Designing a minibinder against a DUF4404 family protein

The target was a DUF4404 family protein from a Myxococcales bacterium.

Target sequence: MPRKRLQEALDALHQQLESTEELGAEDREALVEAIKDIQKALSVSRTAPPSSEGALSRRVYSLIEDLESSHPKVADLLRNVSESLANLGI

Starting binder sequence: SPLNERVIREVREARRVVRENPELSGLDAVVRKLRQLRHAARAAGVDSDILRTIRRHQAALFDARNDEEYRAQLARILADLDRIEAEVRAA

Backbone model:
């Protein structure tokens, strides 16, 4: 259930990125890279712990702060991702 | 232009913040200043490569595990701040 909720949150974020035309290229690239890194962590984490404590979560939180005034819908979806990551202990 | 002059002022302030925060405990101050610089640069319409560079520095700071790695990232930031200032002045 927690992994499925995270995947659903990532899918919603990805879909929102496709429909947000005013998102700058560098913001879009940063979000795509974060999604990719979260998905990679999910596929590998069962046998190897993350190399640094909370780095991915801090990166997501920084993106929330970067985007909450200009793209509040994207920031809300990122907050769902952050909560889902916390539920998995990543 | 007044927007470009603001970017140059933000670059100079970012350089000061980096120099004043040489330990990992200062990470949040540096990230916040880089965010402020990026917002000013976006408002001035600078090249997207400059915006991308600033964002990558923000993200890379979170990968630092100790003061040594953090200072290495700060050194890269300082070098790119010099380049960004030169590019904005030439525009």
């Amino acid at each position: 259930m927690p992994r499925k909720r995270l995947q659903e949150a990532l899918d919603a974020l990805h879909q929102q990125l496709e429909s947000t035309e005013e998102l700058g290229a560098e913001d879009r690239e940063a979000l795509v890279e974060a999604i990719k890194d979260i998905q990679k962590a999910l596929s590998v984490s069962r046998t190897a712990p993350p190399s640094s404590e909370g780095a991915l979560s801090r990166r997501v939180y920084s993106l929330i702060e970067d985007l909450e005034s200009s793209h509040p819908k994207v920031a809300d979806l990122l907050r769902n991702v952050s909560e889902s990551l916390a539920n998995l202990g990543i | 232009s007044p927007l470009n002059e603001r970017v140059i002022r933000e670059v100079r302030e970012a350089r000061r913040v980096v120099r004043e925060n040489p330990e990992l405990s200062g990470l949040d101050a540096v990230v916040r200043k880089l965010r402020q610089l990026r917002h000013a640069a976006r408002a001035a319409g600078v090249d997207s490569d400059i915006l991308r560079t600033i964002r990558r520095h923000q993200a890379a700071l979170f990968d630092a595990r100790n003061d040594e790695e953090y200072r290495a990232q700060l050194a890269r930031i300082l070098a790119d701040l010099d380049r960004i200032e030169a590019e904005v002045r030439a525009a």

None of these binders was made or assayed, so every structure and every effect on binding described here is a prediction.

The first variant combined Leu51→Gln and Arg52→Ala in helix 3 of the binder. Neither original residue had contacts that could be assigned, because the starting design could not be placed reliably on the target. The pair brought a predicted loss, and the start remained the incumbent, the best design so far and the basis for the next change. The variant had no dependable placement either, so contacts could not explain the result.

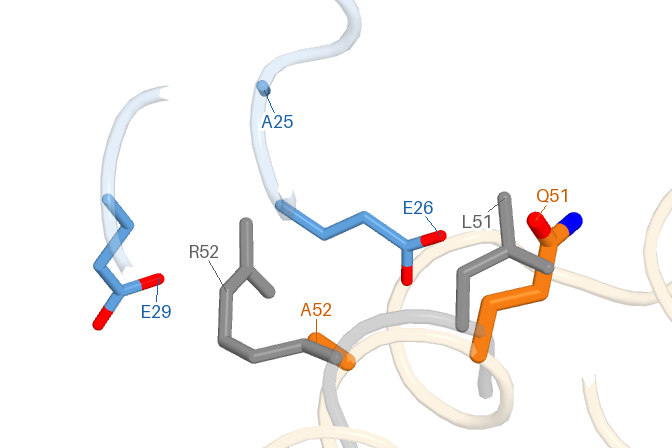
Leu51→Gln and Arg52→Ala are shown with old side chains in gray, new ones in orange, and target residues Ala25, Glu26 and Glu29 in blue. Each close-up shows one of several predicted models, with close polar atoms joined by dashes; the text follows the consensus of the predictions, so the two can differ.

Ser48→Asn changed another helix 3 residue with no assignable partner. Predicted affinity was far higher, and this variant became the incumbent. The binder now had a defined position, with Asn48 just brushing target Ala25 and Glu26. So light a contact did not account for so large an effect, although the longer amide may have helped settle one docking arrangement.

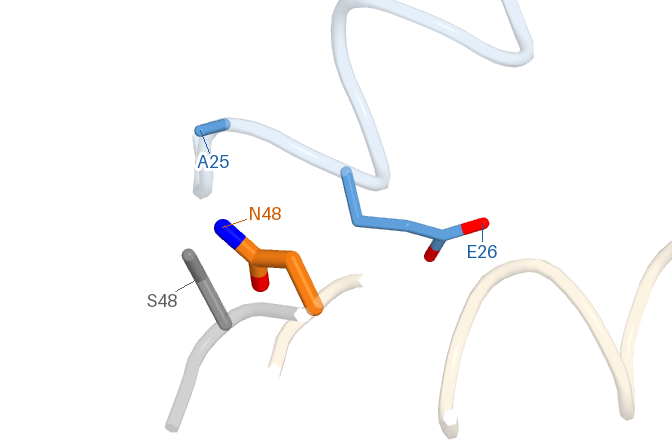
Ser48→Asn is shown with target Ala25 and Glu26.

Arg56→Lys exchanged one positive side chain for another at a helix 3 site with no persistent contact to the target. The change was predicted to be tolerated, but offered no advantage and was not kept. Lysine also found no stable partner, which probably explained the indifference.

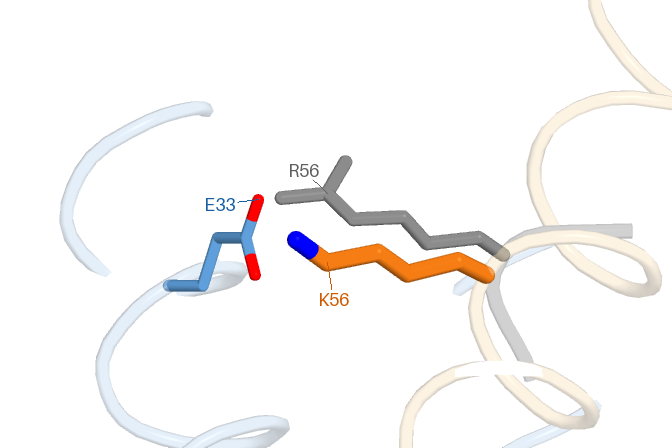
Arg56→Lys is shown with target Glu33.

The next variant paired Arg56→Lys with Ala64→Pro in a binder loop; neither original residue held on to the target. The calculation disfavored it. The new residues made no lasting contacts either. Since the lysine alone had been neutral, suspicion fell on the proline, whose ring restricts the backbone.

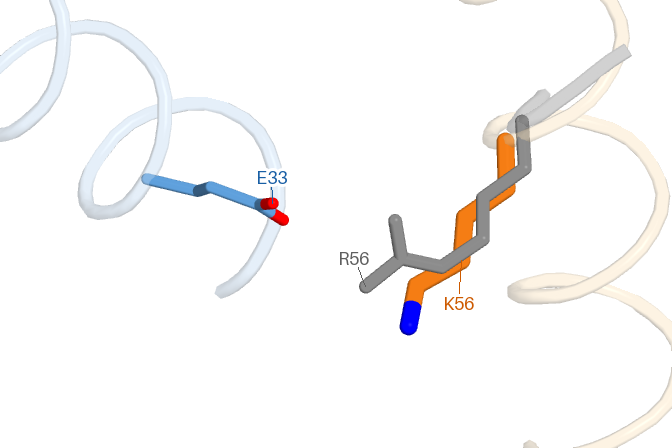
Arg56→Lys, one change of the pair, is shown with target Glu33.

Arg35→Trp, in helix 2, replaced an arginine that lay against target Glu65 and formed a salt bridge with it, a close pairing of opposite charges. The result was a large predicted loss, and the binder no longer docked convincingly. A bulky, neutral indole was presumably a poor match for this acidic spot.

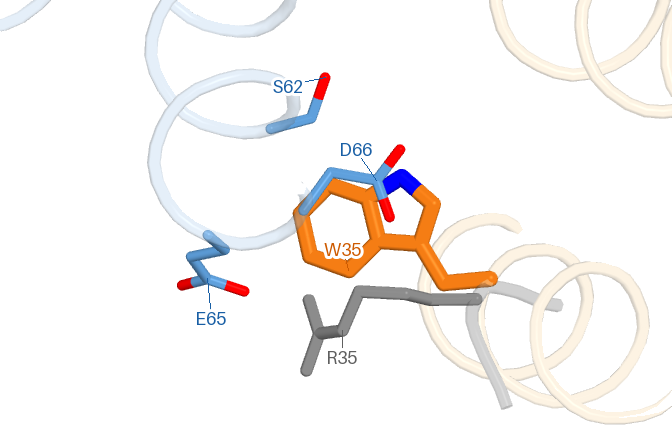
Arg35→Trp is shown with target Ser62, Glu65 and Asp66.

Leu51→Met and Arg56→Leu came together in helix 3, where Leu51 rested on target Glu26 and Arg56 had no regular partner. They were computed to be strongly unfavorable, leaving no trustworthy model of the complex. Flexible methionine may have fitted less well, or losing a positive charge may have weakened attraction to the acidic surface; the effects could not be separated.

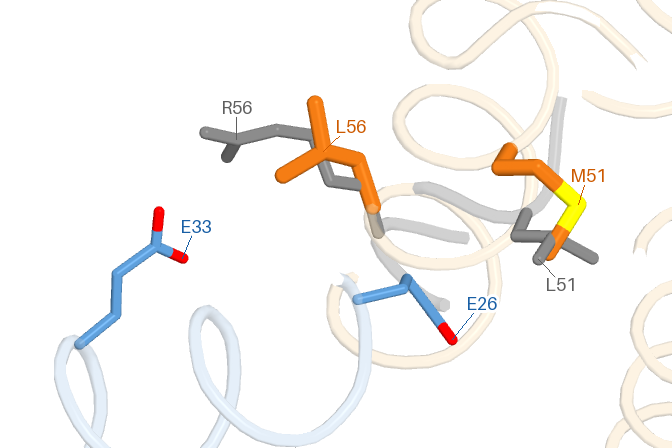
Leu51→Met and Arg56→Leu are shown with target Glu26 and Glu33.

Arg52→His altered the binder residue that formed a salt bridge with target Glu29. Predicted affinity was much lower, and the binding geometry became uncertain. Histidine is shorter than arginine and mostly uncharged at neutral pH, so it probably could not maintain the bridge, and no other change was present to compensate.

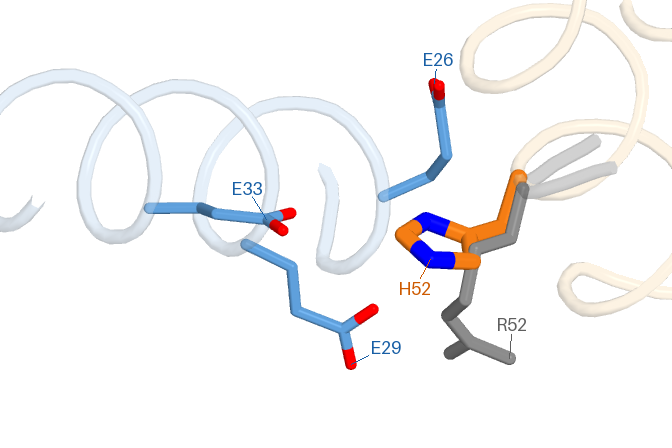
Arg52→His is shown with target Glu26, Glu29 and Glu33.

Arg52→Lys put a different side chain in place of the same partner of target Glu29. It gave a predicted loss, milder than that with histidine. Lys52 lay against Glu29 and preserved the bridge, while binder Arg42 gained one to target Glu26, so the contacts alone did not explain the decline. Arginine's longer reach and broad guanidinium group may have offered better geometry.

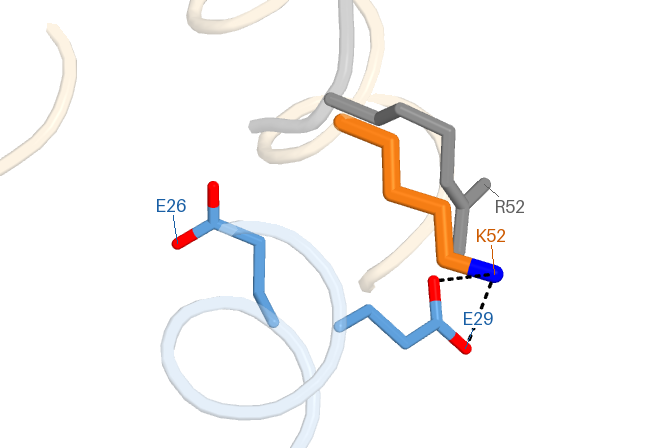
Arg52→Lys is shown with target Glu26 and Glu29.

Arg35→Lys was combined with Ala59→Asp. In the incumbent, Arg35 paired with target Glu65, and Ala59 in helix 3 sat against target Arg59. The calculation strongly favored this variant, and both changes were carried forward. Lys35 bridged to target Glu65 and Asp66, and also nestled against target Ser62, hydrogen bonding to its side chain and backbone. Asp59 stayed against target Arg59 and added a salt bridge. Each new residue complemented the local charge, and either or both could have produced the gain.

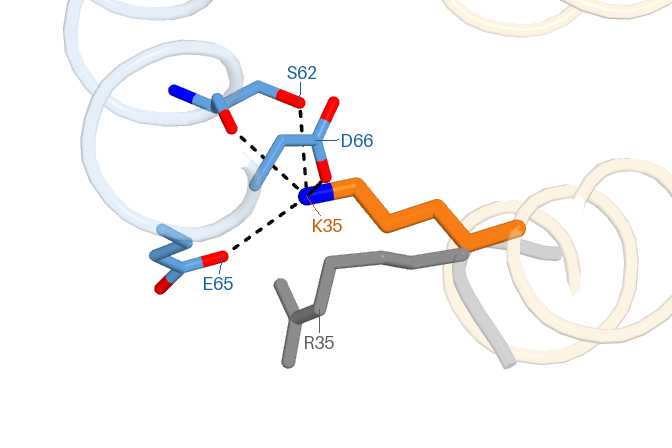
Arg35→Lys is shown with target Ser62, Glu65 and Asp66.

Arg38→Gln in helix 2 and Arg52→Lys in helix 3 replaced arginines that bridged to target Asp66 and Glu29, respectively. Together they were predicted to be severely damaging. Gln38 only grazed target Glu26 and Asp66, and although Lys52 kept its bridge, binder Lys35 lost the one to target Glu65. Lys52 had already been costly alone; removing the charge at position 38 likely added to the penalty.

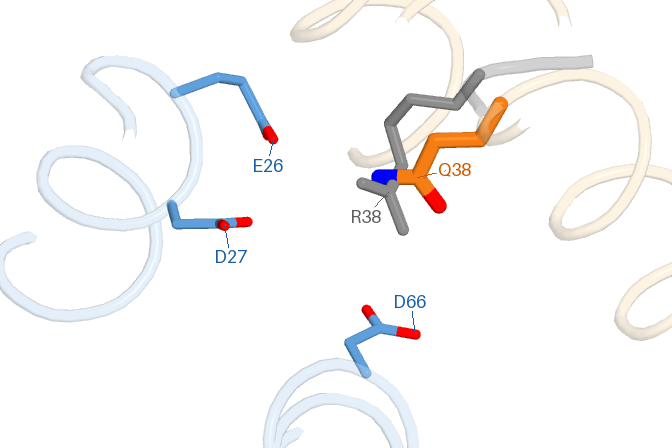
Arg38→Gln is shown with target Glu26, Asp27 and Asp66.

Arg52→Asn and Asp59→Trp changed the binder's salt bridge partners for target Glu29 and Arg59. Predicted affinity was about the same, and the incumbent stayed. Asn52 hydrogen bonded to Glu29, while Trp59 spread across target Ala30, Glu33, Ala34, Arg59 and Leu63. Binder Arg55 gained a bridge to target Glu33, and binder Arg56 to target Glu29 and Glu33. Against this, Lys35 lost its hydrogen bonds to target Ser62, and Arg55 no longer leaned on target Glu26. Broad aromatic packing and rearranged charge pairs apparently offset what was given up, suggesting that Arg52 was replaceable when other residues compensated.

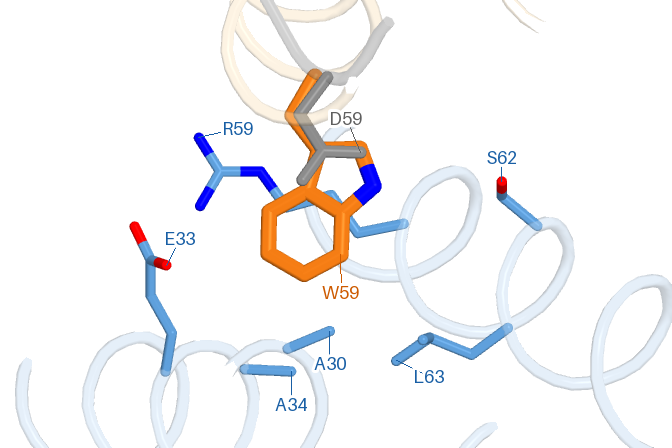
Asp59→Trp is shown with target Ala30, Glu33, Ala34, Arg59, Ser62 and Leu63.

Ala64→Pro was then made alone, at the loop position that lacked any consistent target contact. It was computed to be unfavorable. Proline did not engage the target either, yet binder Lys35 lost its hydrogen bonds to target Ser62, and binder Phe62 lost its packing against that serine. A constrained loop may have shifted nearby interface residues, which is one way a change can matter without touching the target.

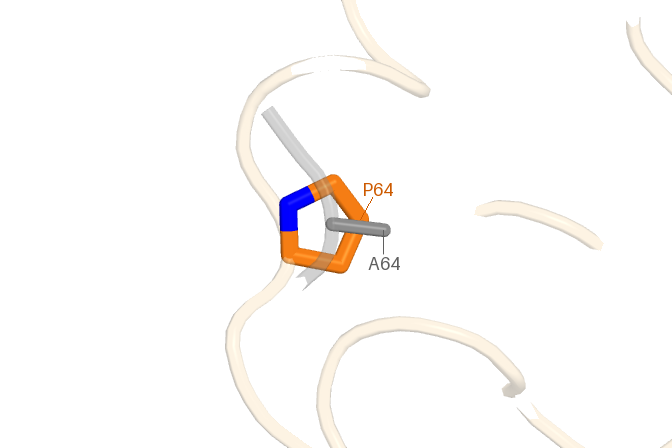
Ala64→Pro is shown, with no target residue near enough to be drawn.

Arg38→Val and Asp59→Ser replaced the binder residues paired with target Asp66 and Arg59. A large predicted loss followed, and the complex could not be modelled with confidence. Both replacements were short and neutral, so the likely cause was the removal of charge pairing from both helices with little new packing in return.

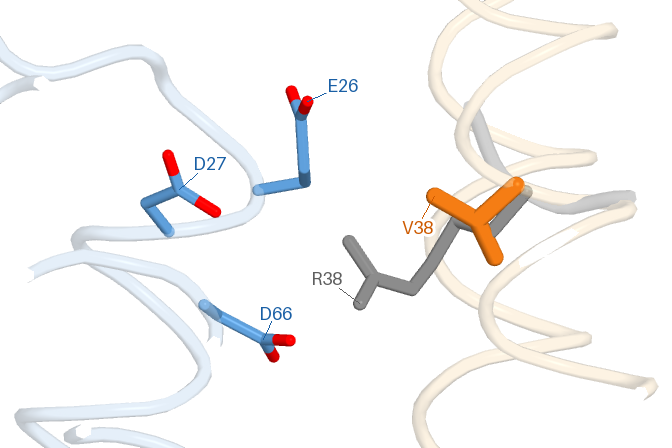
Arg38→Val is shown with target Glu26, Asp27 and Asp66.

Lys35→Arg came with Leu51→Arg. Lys35 had engaged target Ser62, Glu65 and Asp66, and Leu51 had lain against target Glu26. This variant was heavily disfavored by the calculation. Arg51 formed a bridge to Glu26 and binder Arg56 gained one to target Glu33, but Arg35 held only Glu65, and binder Phe62 came away from Ser62. The new bridges seemingly could not repay the disrupted network around Ser62, though losing leucine's packing may also have contributed.

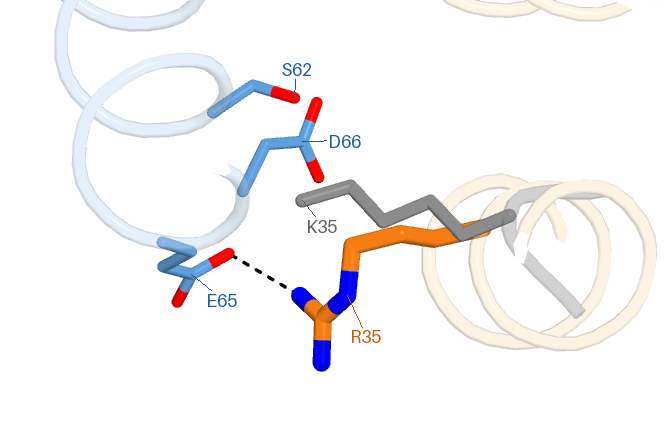
Lys35→Arg is shown with target Ser62, Glu65 and Asp66.

Arg56→Lys was tried again, now in the incumbent carrying Lys35 and Asp59, where Arg56 still lacked a stable partner. The computed effect was neutral, and arginine was retained. Lys56 made only glancing contact with target Glu33, consistent with a position at the edge of the interface.

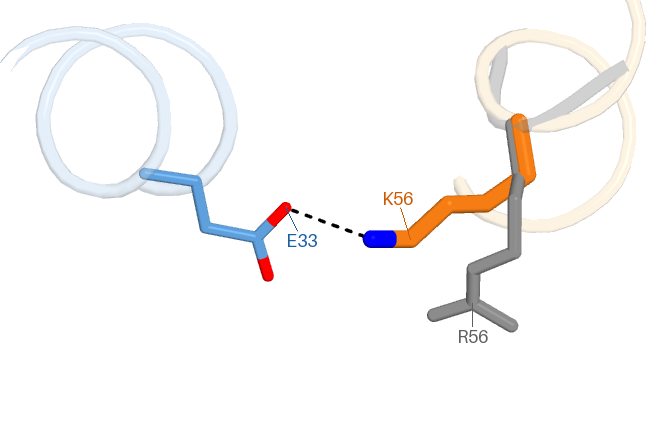
Arg56→Lys is shown with target Glu33.

Leu27→Glu in helix 2 was paired with Val46→Ala in a binder loop. Leu27 had only skimmed target Arg58, and Val46 had no sustained contact. The pair was predicted to be advantageous, and both changes entered the incumbent. Glu27 formed a salt bridge with Arg58, whereas Ala46 remained unengaged. Turning a marginal hydrophobic contact into a charge pair was a plausible explanation, but neither change was tested alone.

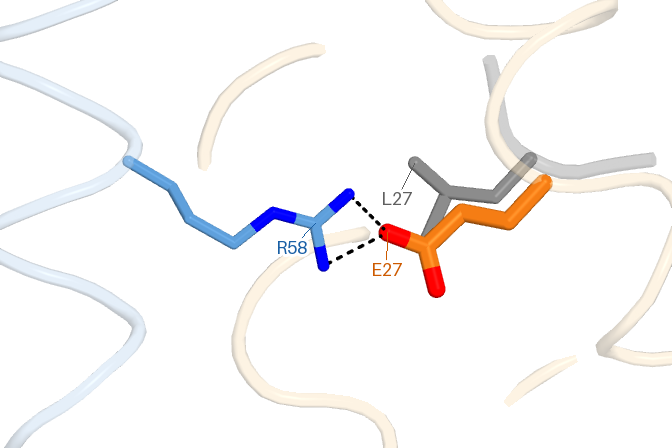
Leu27→Glu is shown with target Arg58.

Arg52→Glu and Arg56→Lys followed. Binder Arg52 bridged to target Glu29, and in this incumbent Arg56 bridged to target Glu33. Predicted affinity fell sharply. Lys56 preserved its bridge, but Glu52 placed a negative charge close to both Glu29 and Glu33. Repulsion was the probable cause, particularly as Lys56 had been tolerated in earlier backgrounds.

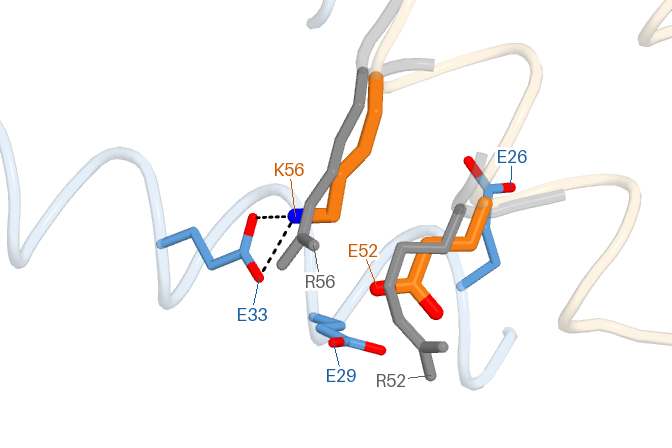
Arg52→Glu and Arg56→Lys are shown with target Glu26, Glu29 and Glu33.

Arg52→Lys was next combined with Phe62→Ala, also in helix 3. Arg52 paired with target Glu29, and the Phe62 ring covered target Ala55, Arg58, Arg59 and Ser62. The combination was computed to be highly unfavorable, and no reliable bound arrangement emerged. Alanine's methyl group could hardly fill the space of the ring, and that loss probably compounded the cost seen earlier for Lys52.

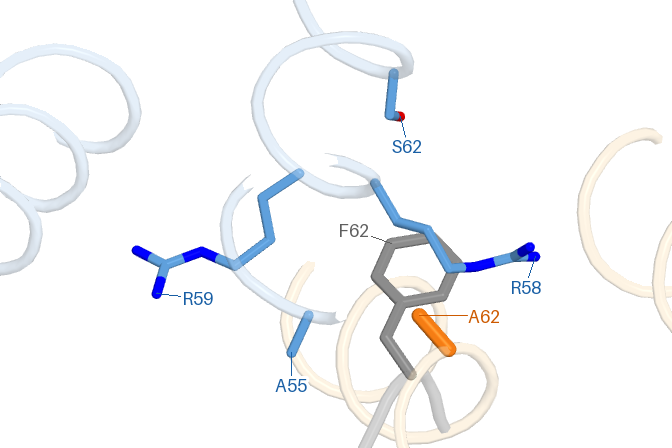
Phe62→Ala is shown with target Ala55, Arg58, Arg59 and Ser62.

Gln58→Pro replaced a helix 3 residue in faint contact with target Ser62. The predicted loss was large. Pro58 made no lasting contact, although binder Arg38 gained bridges to target Glu26 and Asp27. Proline lacks the backbone amide hydrogen that a helix uses for hydrogen bonding, so distortion of helix 3 seemed a likelier cause than the small lost contact.

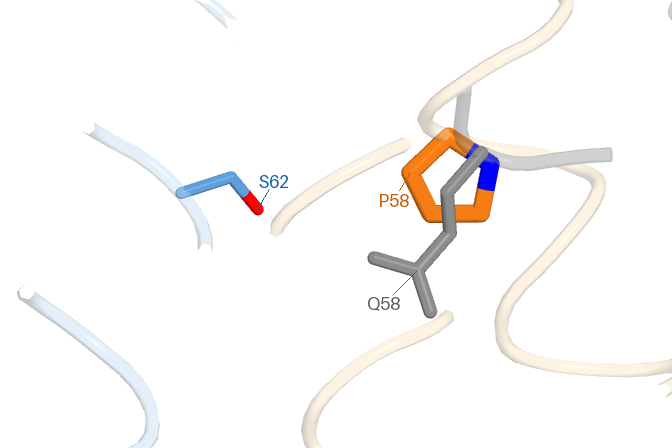
Gln58→Pro is shown with target Ser62.

The best design overall carried Leu27→Glu, Arg35→Lys, Val46→Ala, Ser48→Asn and Ala59→Asp. The calculation favored it by a wide margin over the start, and its interface was modelled with confidence.

Final binder sequence: SPLNERVIREVREARRVVRENPELSGEDAVVRKLKQLRHAARAAGADNDILRTIRRHQDALFDARNDEEYRAQLARILADLDRIEAEVRAA

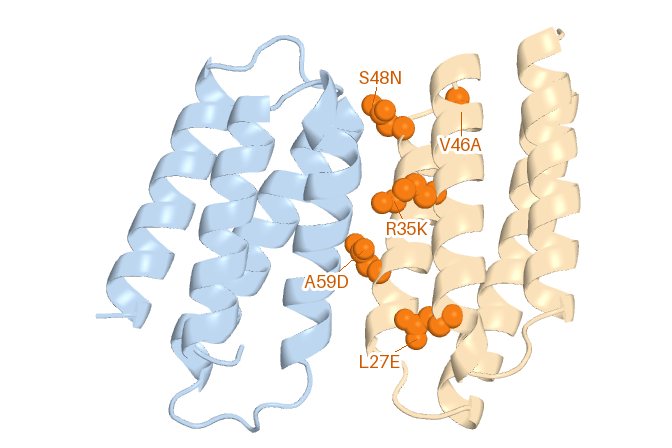
The whole final complex is shown with the target in pale blue, the binder in pale orange, and side chains that differ from the start as orange spheres.

Taken together, the predictions favored a binder whose helices 2 and 3 matched the target's charges site by site. The acidic surface called for positive side chains: binder Lys35 for target Glu65 and Asp66, with hydrogen bonds to Ser62; Arg38 for target Asp66; Arg42 for target Glu26 and Asp27; Arg52 for target Glu29; Arg55 for target Glu26, Asp27 and Asp66; and Arg56 for target Glu33. Lysine was the residue at 35 in the best designs, arginine was preferred to lysine at 52, and either served at 56. The basic patch called for acids, with binder Glu27 and Asp28 facing target Arg58 and binder Asp59 facing target Arg59. Binder positions 28, 42 and 55 were never varied, so their roles rested on modelled contacts alone.

Around these charges, the favored design kept Asn48 at the rim, Leu51 against target Glu26, and the aromatic Phe62 over the target helix from Ala55 to Ser62. Tryptophan at 59 together with asparagine at 52 was a comparable alternative. The predictions argued against an acid at binder position 52, tryptophan at 35, and proline at 58 or 64. They also disfavored variants that trimmed Phe62 or removed salt bridges without supplying other contacts in their place.